Side-chain substitutions in a minibinder directed at a YCII-related protein

The target was a YCII-related domain-containing protein from Actinomycetes.

Target sequence: MLIVELAFTANSERLAGRPAHRALLQGLHEEGHLVAAGPWADDTGALLVFDVERGELDRLLEADPYYRTPGVEVLGVREWAPVVGRGQLATPAAPGPPHR

Starting binder sequence: GSEEEEEESLRRYARRAAEILLEQAKEEGFDEEFYEKFKEAIEEAEKSSPKAFVSAIYKIAAEMEEEKEKKKKKKKQ

Co-folded model of the target and the binder:
């Protein structure tokens, strides 16, 4: 899975873009591409968990202008292999990296 | 994944996002003239590239948020 971390600063454009962005995330979730997304409890940033290949993630990040909105910064993209989880997090079907 | 399948996927989730926004506007009690204007804008934008469609969704959502704020201010007066 691919983890995207965002940092937020105060900006009216970020707040104005939030409803559209959340609707797009819902559509991605229904398509099975997004596992979970949400802001940190203190609203200083967000975490997004994607179940797609890196090439598709790059296209999704490019297609949605939210990630380039003033007040939104993409801190990074990291590959994540959950060892335990529920639902979409529970079980990769294919061989993954070795567990420790 | 072919390029056609990837573009179709982008259009599907963008279309779903547009439906979610319009449904939220109905729940907020926006008038029919507002819906028709935005429904036409969505239909026209869907004919363009997937990225242009997504950008149009943002513009429409911003206009919806502005209208919600106007209704709240009018209620307080």
């Amino acid at each position: 899975m691919l983890i995207v971390e965002l940092a937020f600063t105060a900006n009216s454009e970020r707040l104005a873009g939030r409803p559209a962005h959340r609707a797009l995330l819902q559509g991605l979730h229904e398509e099975g591409h997004l596992v979970a997304a949400g802001p940190w409890a203190d609203d200083t940033g967000a975490l997004l968990v994607f179940d797609v290949e890196r090439g598709e993630l790059d296209r999704l990040l490019e297609a949605d202008p939210y990630y380039r909105t003033p007040g939104v910064e993409v801190l990074g993209v990291r590959e994540w292999a959950p060892v335990v989880g529920r639902g979409q997090l529970a079980t990769p079907a294919a061989p993954g990296p070795p567990h420790r | 994944g072919s390029e056609e399948e990837e573009e179709e996927s982008l259009r599907r989730y963008a279309r779903r996002a547009a439906e979610i926004l319009l449904e939220q506007a109905k729940e907020e009690g926006f008038d029919e003239e507002f819906y028709e204007k935005f429904k036409e804008a969505i239909e026209e934008a869907e004919k363009s590239s997937p990225k242009a469609f997504v950008s149009a969704i943002y513009k429409i959502a911003a206009e919806m948020e502005e209208e919600k704020e106007k209704k709240k201010k009018k209620k307080k007066q």

All structures and effects on binding described here were predicted computationally, not measured.

The first design introduced p.Arg16Tyr and p.Val54Ile into the binder, and predicted affinity was essentially unchanged. In the binder's first helix, Tyr16 lay against target Gly27 and Glu30 as arginine had, but without the salt bridge to Glu30. In its third helix, Ile54 reached target Leu24 and Ala63, which valine had only grazed. The effects may have cancelled, and the starting sequence remained the current lead.

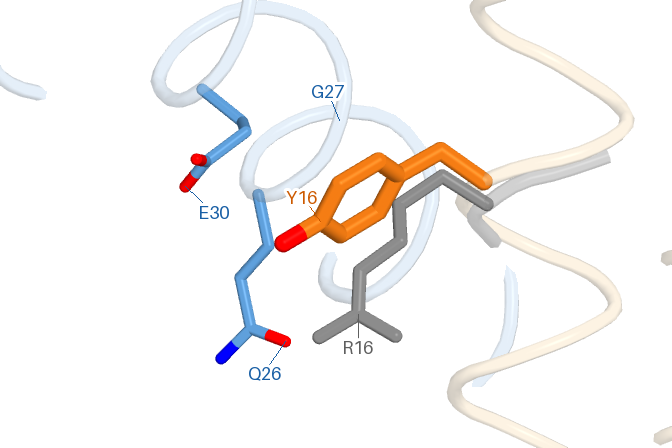
Position 16 in p.Arg16Tyr with target Gln26, Gly27 and Glu30, showing the old side chain in gray, the new in orange and the target in blue. These views use one predicted model apiece and draw its polar contacts as dashes; the text follows the consensus of the predictions, so the two can differ.

With p.Leu21Ile and p.Ala61Ile, the modelled interaction got weaker. Binder residue 21 still touched target Ala23, and Ile61 added target Pro19 to its contact with Ala20, but binder Ile20 lost target Ala23. The β-branched side chains may have shifted the fit against this target helix.

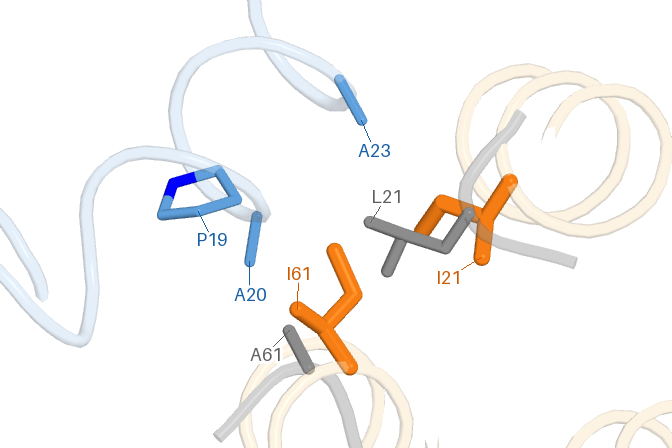
Substitutions p.Ala61Ile and p.Leu21Ile with target Pro19, Ala20 and Ala23.

Combining p.Leu10Tyr with p.Glu65Met left predicted binding about level. Binder Leu10 had made little contact, whereas tyrosine rested on target Arg59 and Leu60 and hydrogen-bonded to the latter's backbone. Binder residue 65 moved from target Pro19 to Ala16. The added contacts brought no net benefit, and neither substitution was kept.

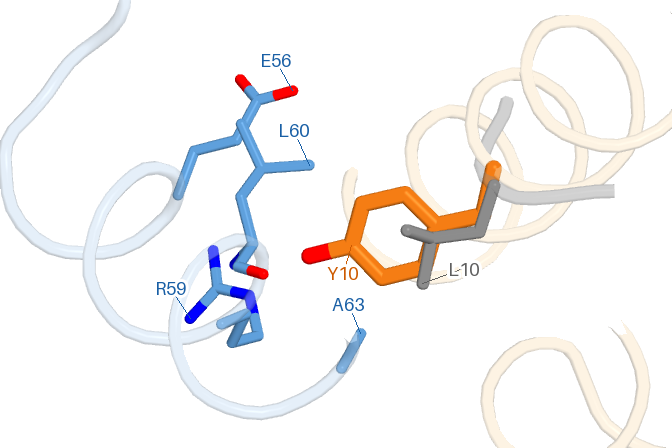
Substitution p.Leu10Tyr with target Glu56, Arg59, Leu60 and Ala63.

The pair p.Leu21Ala and p.Glu65Lys was predicted to diminish binding greatly, and no reliable complex was obtained. The original binder residues had touched target Ala23 and Pro19, respectively. Either the lost hydrophobic bulk or the reversed charge could have been responsible.

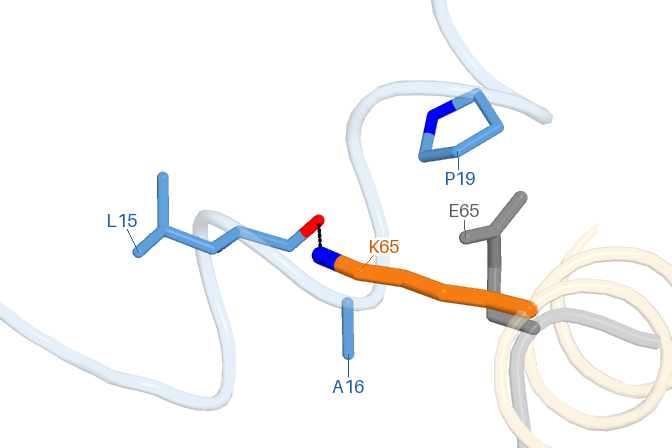
Substitution p.Glu65Lys with target Leu15, Ala16 and Pro19.

For p.Leu10Ile with p.Tyr13Met, predicted affinity increased. Binder Ile10 settled against target Ala63. Tyr13 of the binder had spanned target Leu28, Glu31 and Leu60, whereas methionine lay on Leu24 and Leu28, and binder Ser9 gained a hydrogen bond to target Glu56. A flexible, nonpolar side chain plausibly suited these leucines, although the two substitutions could not be separated. This design became the current lead.

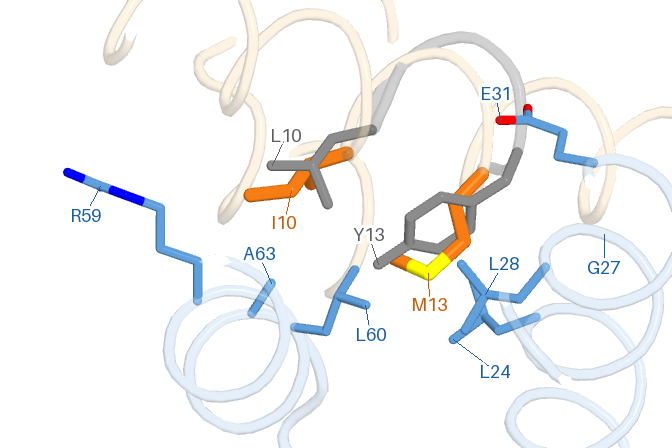
Substitutions p.Tyr13Met and p.Leu10Ile with target Leu24, Gly27, Leu28, Glu31, Arg59, Leu60 and Ala63.

A design carrying p.Met13Glu and p.Ile20Arg was expected to be a much weaker binder, and its placement was uncertain. Binder Met13 had covered target Leu24 and Leu28, and binder Ile20 had covered target Ala23 and Gln26. Charges on these largely nonpolar patches were probably costly to bury.

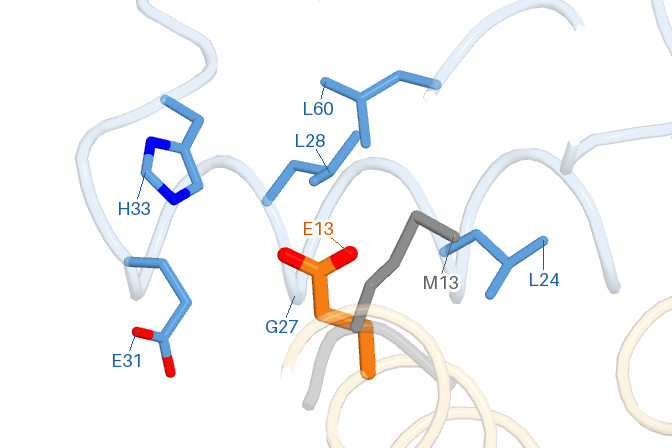
Substitution p.Met13Glu with target Leu24, Gly27, Leu28, Glu31, His33 and Leu60.

Predicted affinity fell sharply with p.Glu6Lys and p.Ala17Gln, leaving no dependable binding geometry. Binder Glu6 had formed a salt bridge with target Arg59, which lysine could repel. Binder Ala17 had sat against target Ala23 and Leu24, where glutamine may not have fitted.

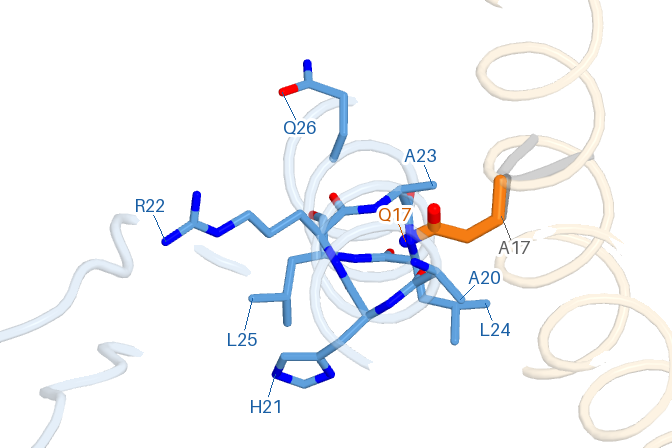
Substitution p.Ala17Gln, overlaid on the earlier design's pose, with target residues Ala20 through Gln26.

Together, p.Glu6Met and p.Ser9Lys were predicted to boost binding. Binder Met6 gave up the salt bridge to target Arg59 but lay across Glu56, Arg59 and Leu60, while binder Glu3 took over the pairing with that arginine. Binder Lys9 replaced serine's hydrogen bond to target Glu56 with a salt bridge and also touched target His33. The pair apparently added nonpolar contact while preserving charge complementarity, and both substitutions joined the current lead.

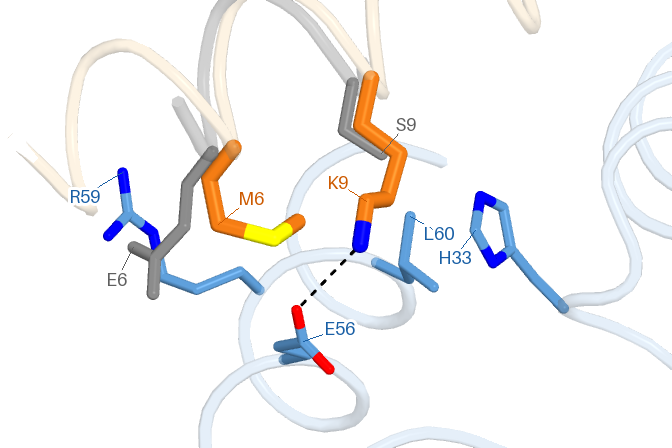
Substitutions p.Glu6Met and p.Ser9Lys with target His33, Glu56, Arg59 and Leu60.

The substitutions p.Met6Gln and p.Arg12Gln weakened the modelled interaction. Binder Gln6 hydrogen-bonded to target Arg59 but lost Leu60, and binder Gln12 scarcely reached target Glu31, arginine's salt-bridge partner. The new hydrogen bond seemingly did not make up for these losses.

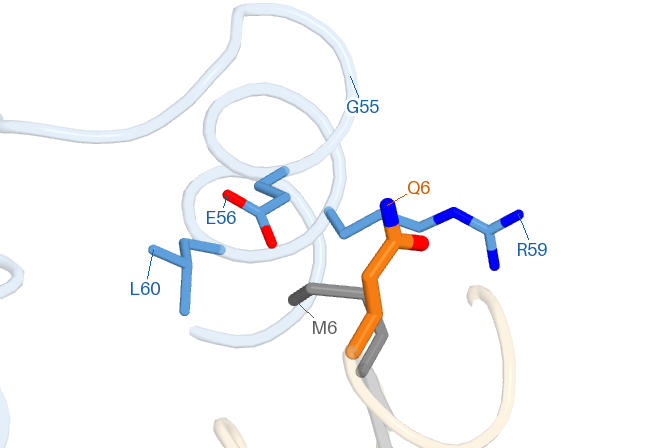
Substitution p.Met6Gln with target Gly55, Glu56, Arg59 and Leu60.

With p.Arg16His and p.Leu21Asn, predicted affinity decreased. Binder His16 exchanged the salt bridge to target Glu30 for a hydrogen bond to Glu31. Binder Asn21 hardly touched target Ala23, and binder Ile57 lost target Ala20. Since tyrosine had been tolerated at position 16 without the bridge, reduced nonpolar contact was a plausible cause.

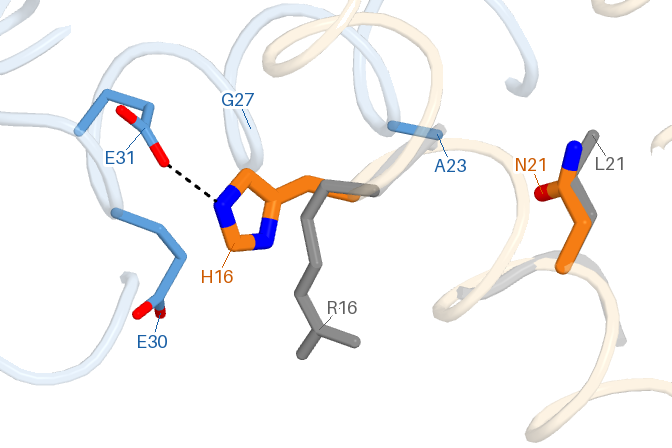
Substitutions p.Arg16His and p.Leu21Asn with target Ala23, Gly27, Glu30 and Glu31.

Introducing p.Ala17Leu and p.Lys51Ile was predicted to diminish binding severely, and the complex could not be modelled with confidence. Binder Lys51 had only brushed target Glu62, so suspicion fell on binder position 17, where leucine probably crowded target Ala23 and Leu24.

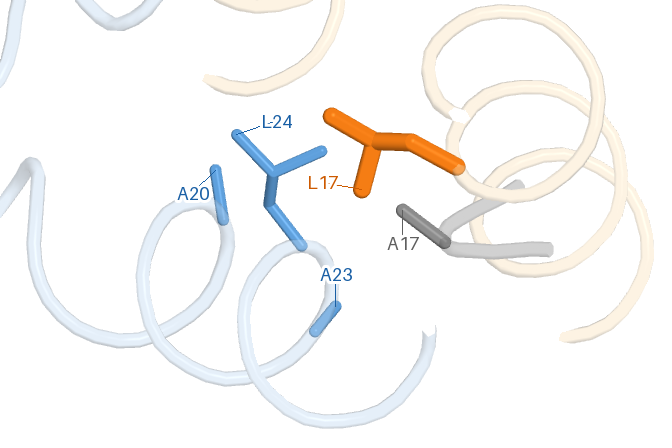
Substitution p.Ala17Leu with target Ala20, Ala23 and Leu24.

The modelled interaction became much weaker with p.Arg16Lys and p.Tyr58Ile. Binder Tyr58 had contacted target Gly17, Ala20, His21, Leu24, Asp64 and Pro65, with a hydrogen bond to Asp64, whereas isoleucine retained only Ala20 and Pro65. Binder Lys16 lost target Glu30, and the binder's Ile20 and Ile57 also lost contacts. Removing the ring and hydroxyl that linked two target segments probably mattered most, though this was not tested alone.

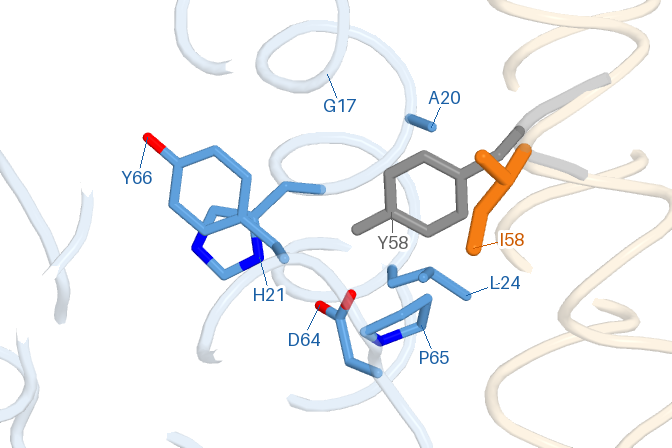
Substitution p.Tyr58Ile with target Gly17, Ala20, His21, Leu24, Asp64, Pro65 and Tyr66.

The design with p.Met6Ala and p.Ile10Leu was expected to be a far weaker binder. Binder Ala6 kept target Arg59 but no longer reached Glu56 or Leu60, while binder Leu10 touched target Leu60 as well as Ala63. The contacts suggested that the missing length of methionine was the greater loss.

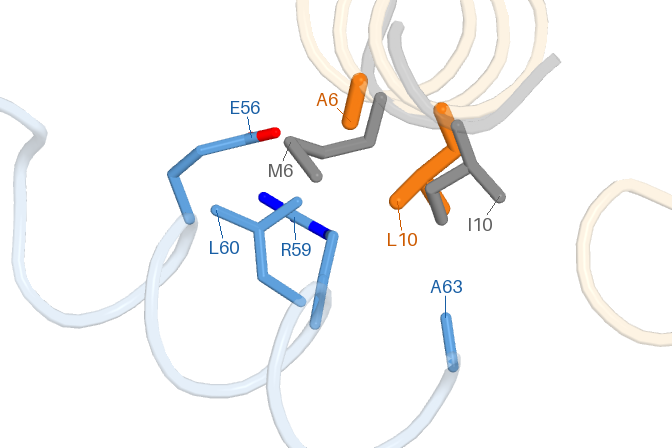
Substitutions p.Met6Ala and p.Ile10Leu with target Glu56, Arg59, Leu60 and Ala63.

Pairing p.Ala14Glu with p.Val54Ala produced a large decrease in predicted affinity. Binder Glu14, like alanine, only grazed target Leu24. Binder Ala54, in place of a loosely engaged valine, rested on target Pro65, and binder Tyr58 lost its packing against target Asp64. The tyrosine may have been disturbed, but these modest changes did not fully explain the drop.

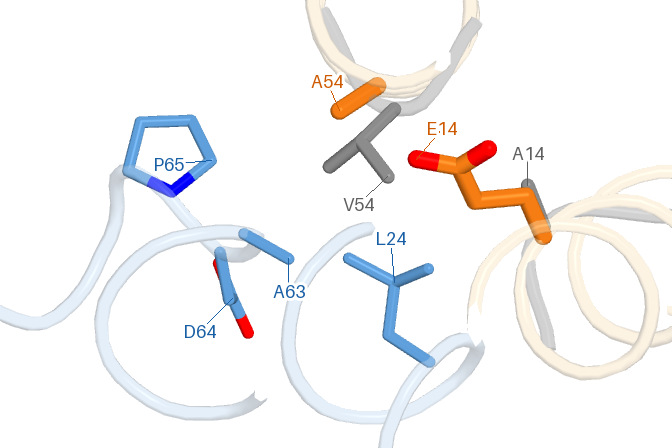
Substitutions p.Val54Ala and p.Ala14Glu with target Leu24, Ala63, Asp64 and Pro65.

When p.Ala14His accompanied p.Ile20Val, the modelled interaction weakened. Binder His14 gained a hydrogen bond to the backbone of target Ala63, and binder Val20 retained target Ala23 and Gln26. Binder Tyr58 gained a hydrogen bond to the backbone of target Tyr66 but no longer packed against Asp64, and binder Ile57 lost target Ala20. Extra bulk at position 14 may have displaced the third helix.

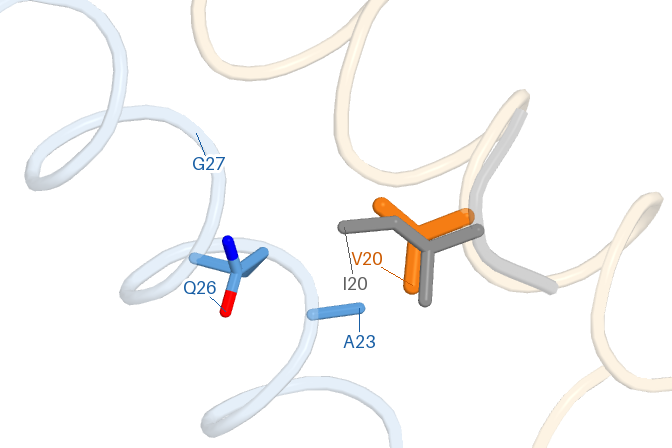
Substitution p.Ile20Val with target Ala23, Gln26 and Gly27.

Predicted affinity dropped steeply with p.Ala17Leu and p.Ala61Arg, and no credible arrangement emerged. Binder Ala17 had faced target Ala23 and Leu24, and binder Ala61 had faced target Ala20. Small side chains presumably let both binder helices approach this target helix closely.

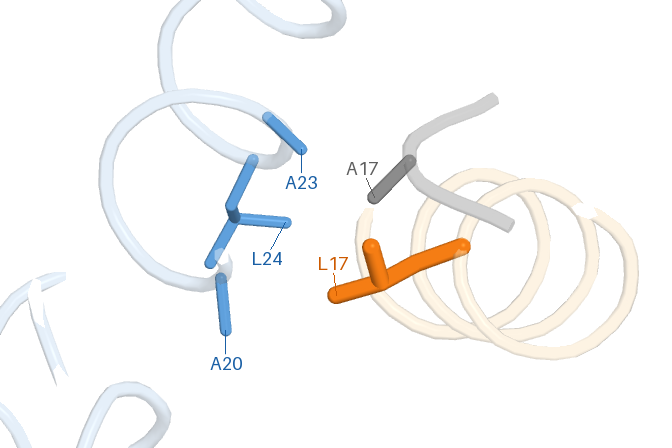
Substitution p.Ala17Leu with target Ala20, Ala23 and Leu24.

The combination of p.Ala14Leu and p.Ala61Leu was predicted to diminish binding markedly. Binder Leu14 reached target Leu60, and Leu61 stayed on target Ala20. However, the binder's Met6, Lys9 and Ile10 lost target Leu60, His33 and Ala63, respectively, with Ile10 moving onto target Glu56 and Arg59. The larger residues appeared to have pushed the first helix out of position.

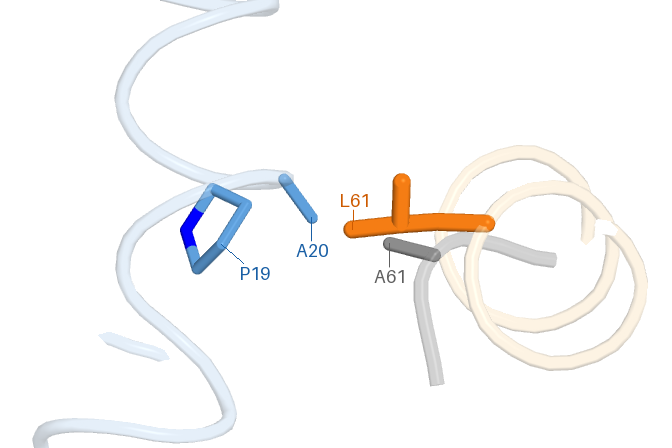
Substitution p.Ala61Leu with target Pro19 and Ala20.

With p.Arg12Asn and p.Lys51Ile, predicted binding stayed much the same, and the current lead was retained. Binder Asn12 touched target Glu31 without a salt bridge, and binder Ile51 reached target Ala63. This tolerance suggested that the bridge was dispensable, and further implicated p.Ala17Leu in the earlier loss with p.Lys51Ile.

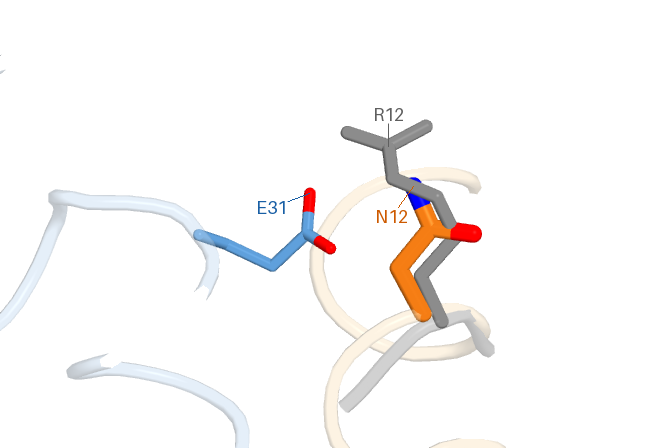
Substitution p.Arg12Asn with target Glu31.

The best design overall carried p.Glu6Met, p.Ser9Lys, p.Leu10Ile and p.Tyr13Met. It was expected to be a much stronger binder than the starting sequence, and its interface was modelled with confidence.

Final binder sequence: GSEEEMEEKIRRMARRAAEILLEQAKEEGFDEEFYEKFKEAIEEAEKSSPKAFVSAIYKIAAEMEEEKEKKKKKKKQ

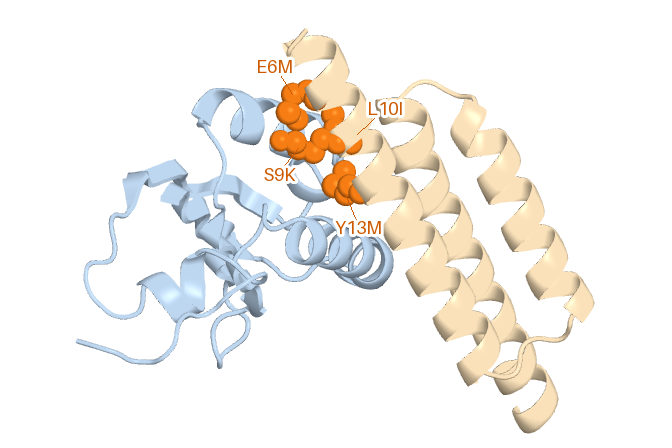
The whole final complex, with the target in pale blue, the binder in pale orange and side chains differing from the start as orange spheres.

Although substitutions were always tested in pairs, the predictions favored a consistent pattern. In the binder's first helix, they favored nonpolar Met6, Ile10 and Met13 against target Leu60, Ala63, Leu24 and Leu28, with binder Ile20 and Leu21 over target Ala23. In the third helix, Tyr58 offered a ring to span target His21, Leu24 and Pro65 and a hydroxyl to reach Asp64. The binder's Glu3, Lys9, Arg12 and Arg16 complemented target Arg59, Glu56, Glu31 and Glu30, though the last two bridges appeared replaceable. The predictions disfavored enlarging binder Ala14, Ala17 or Ala61, shortening Met6 or Tyr58, and placing charged or polar residues on the target's nonpolar patches.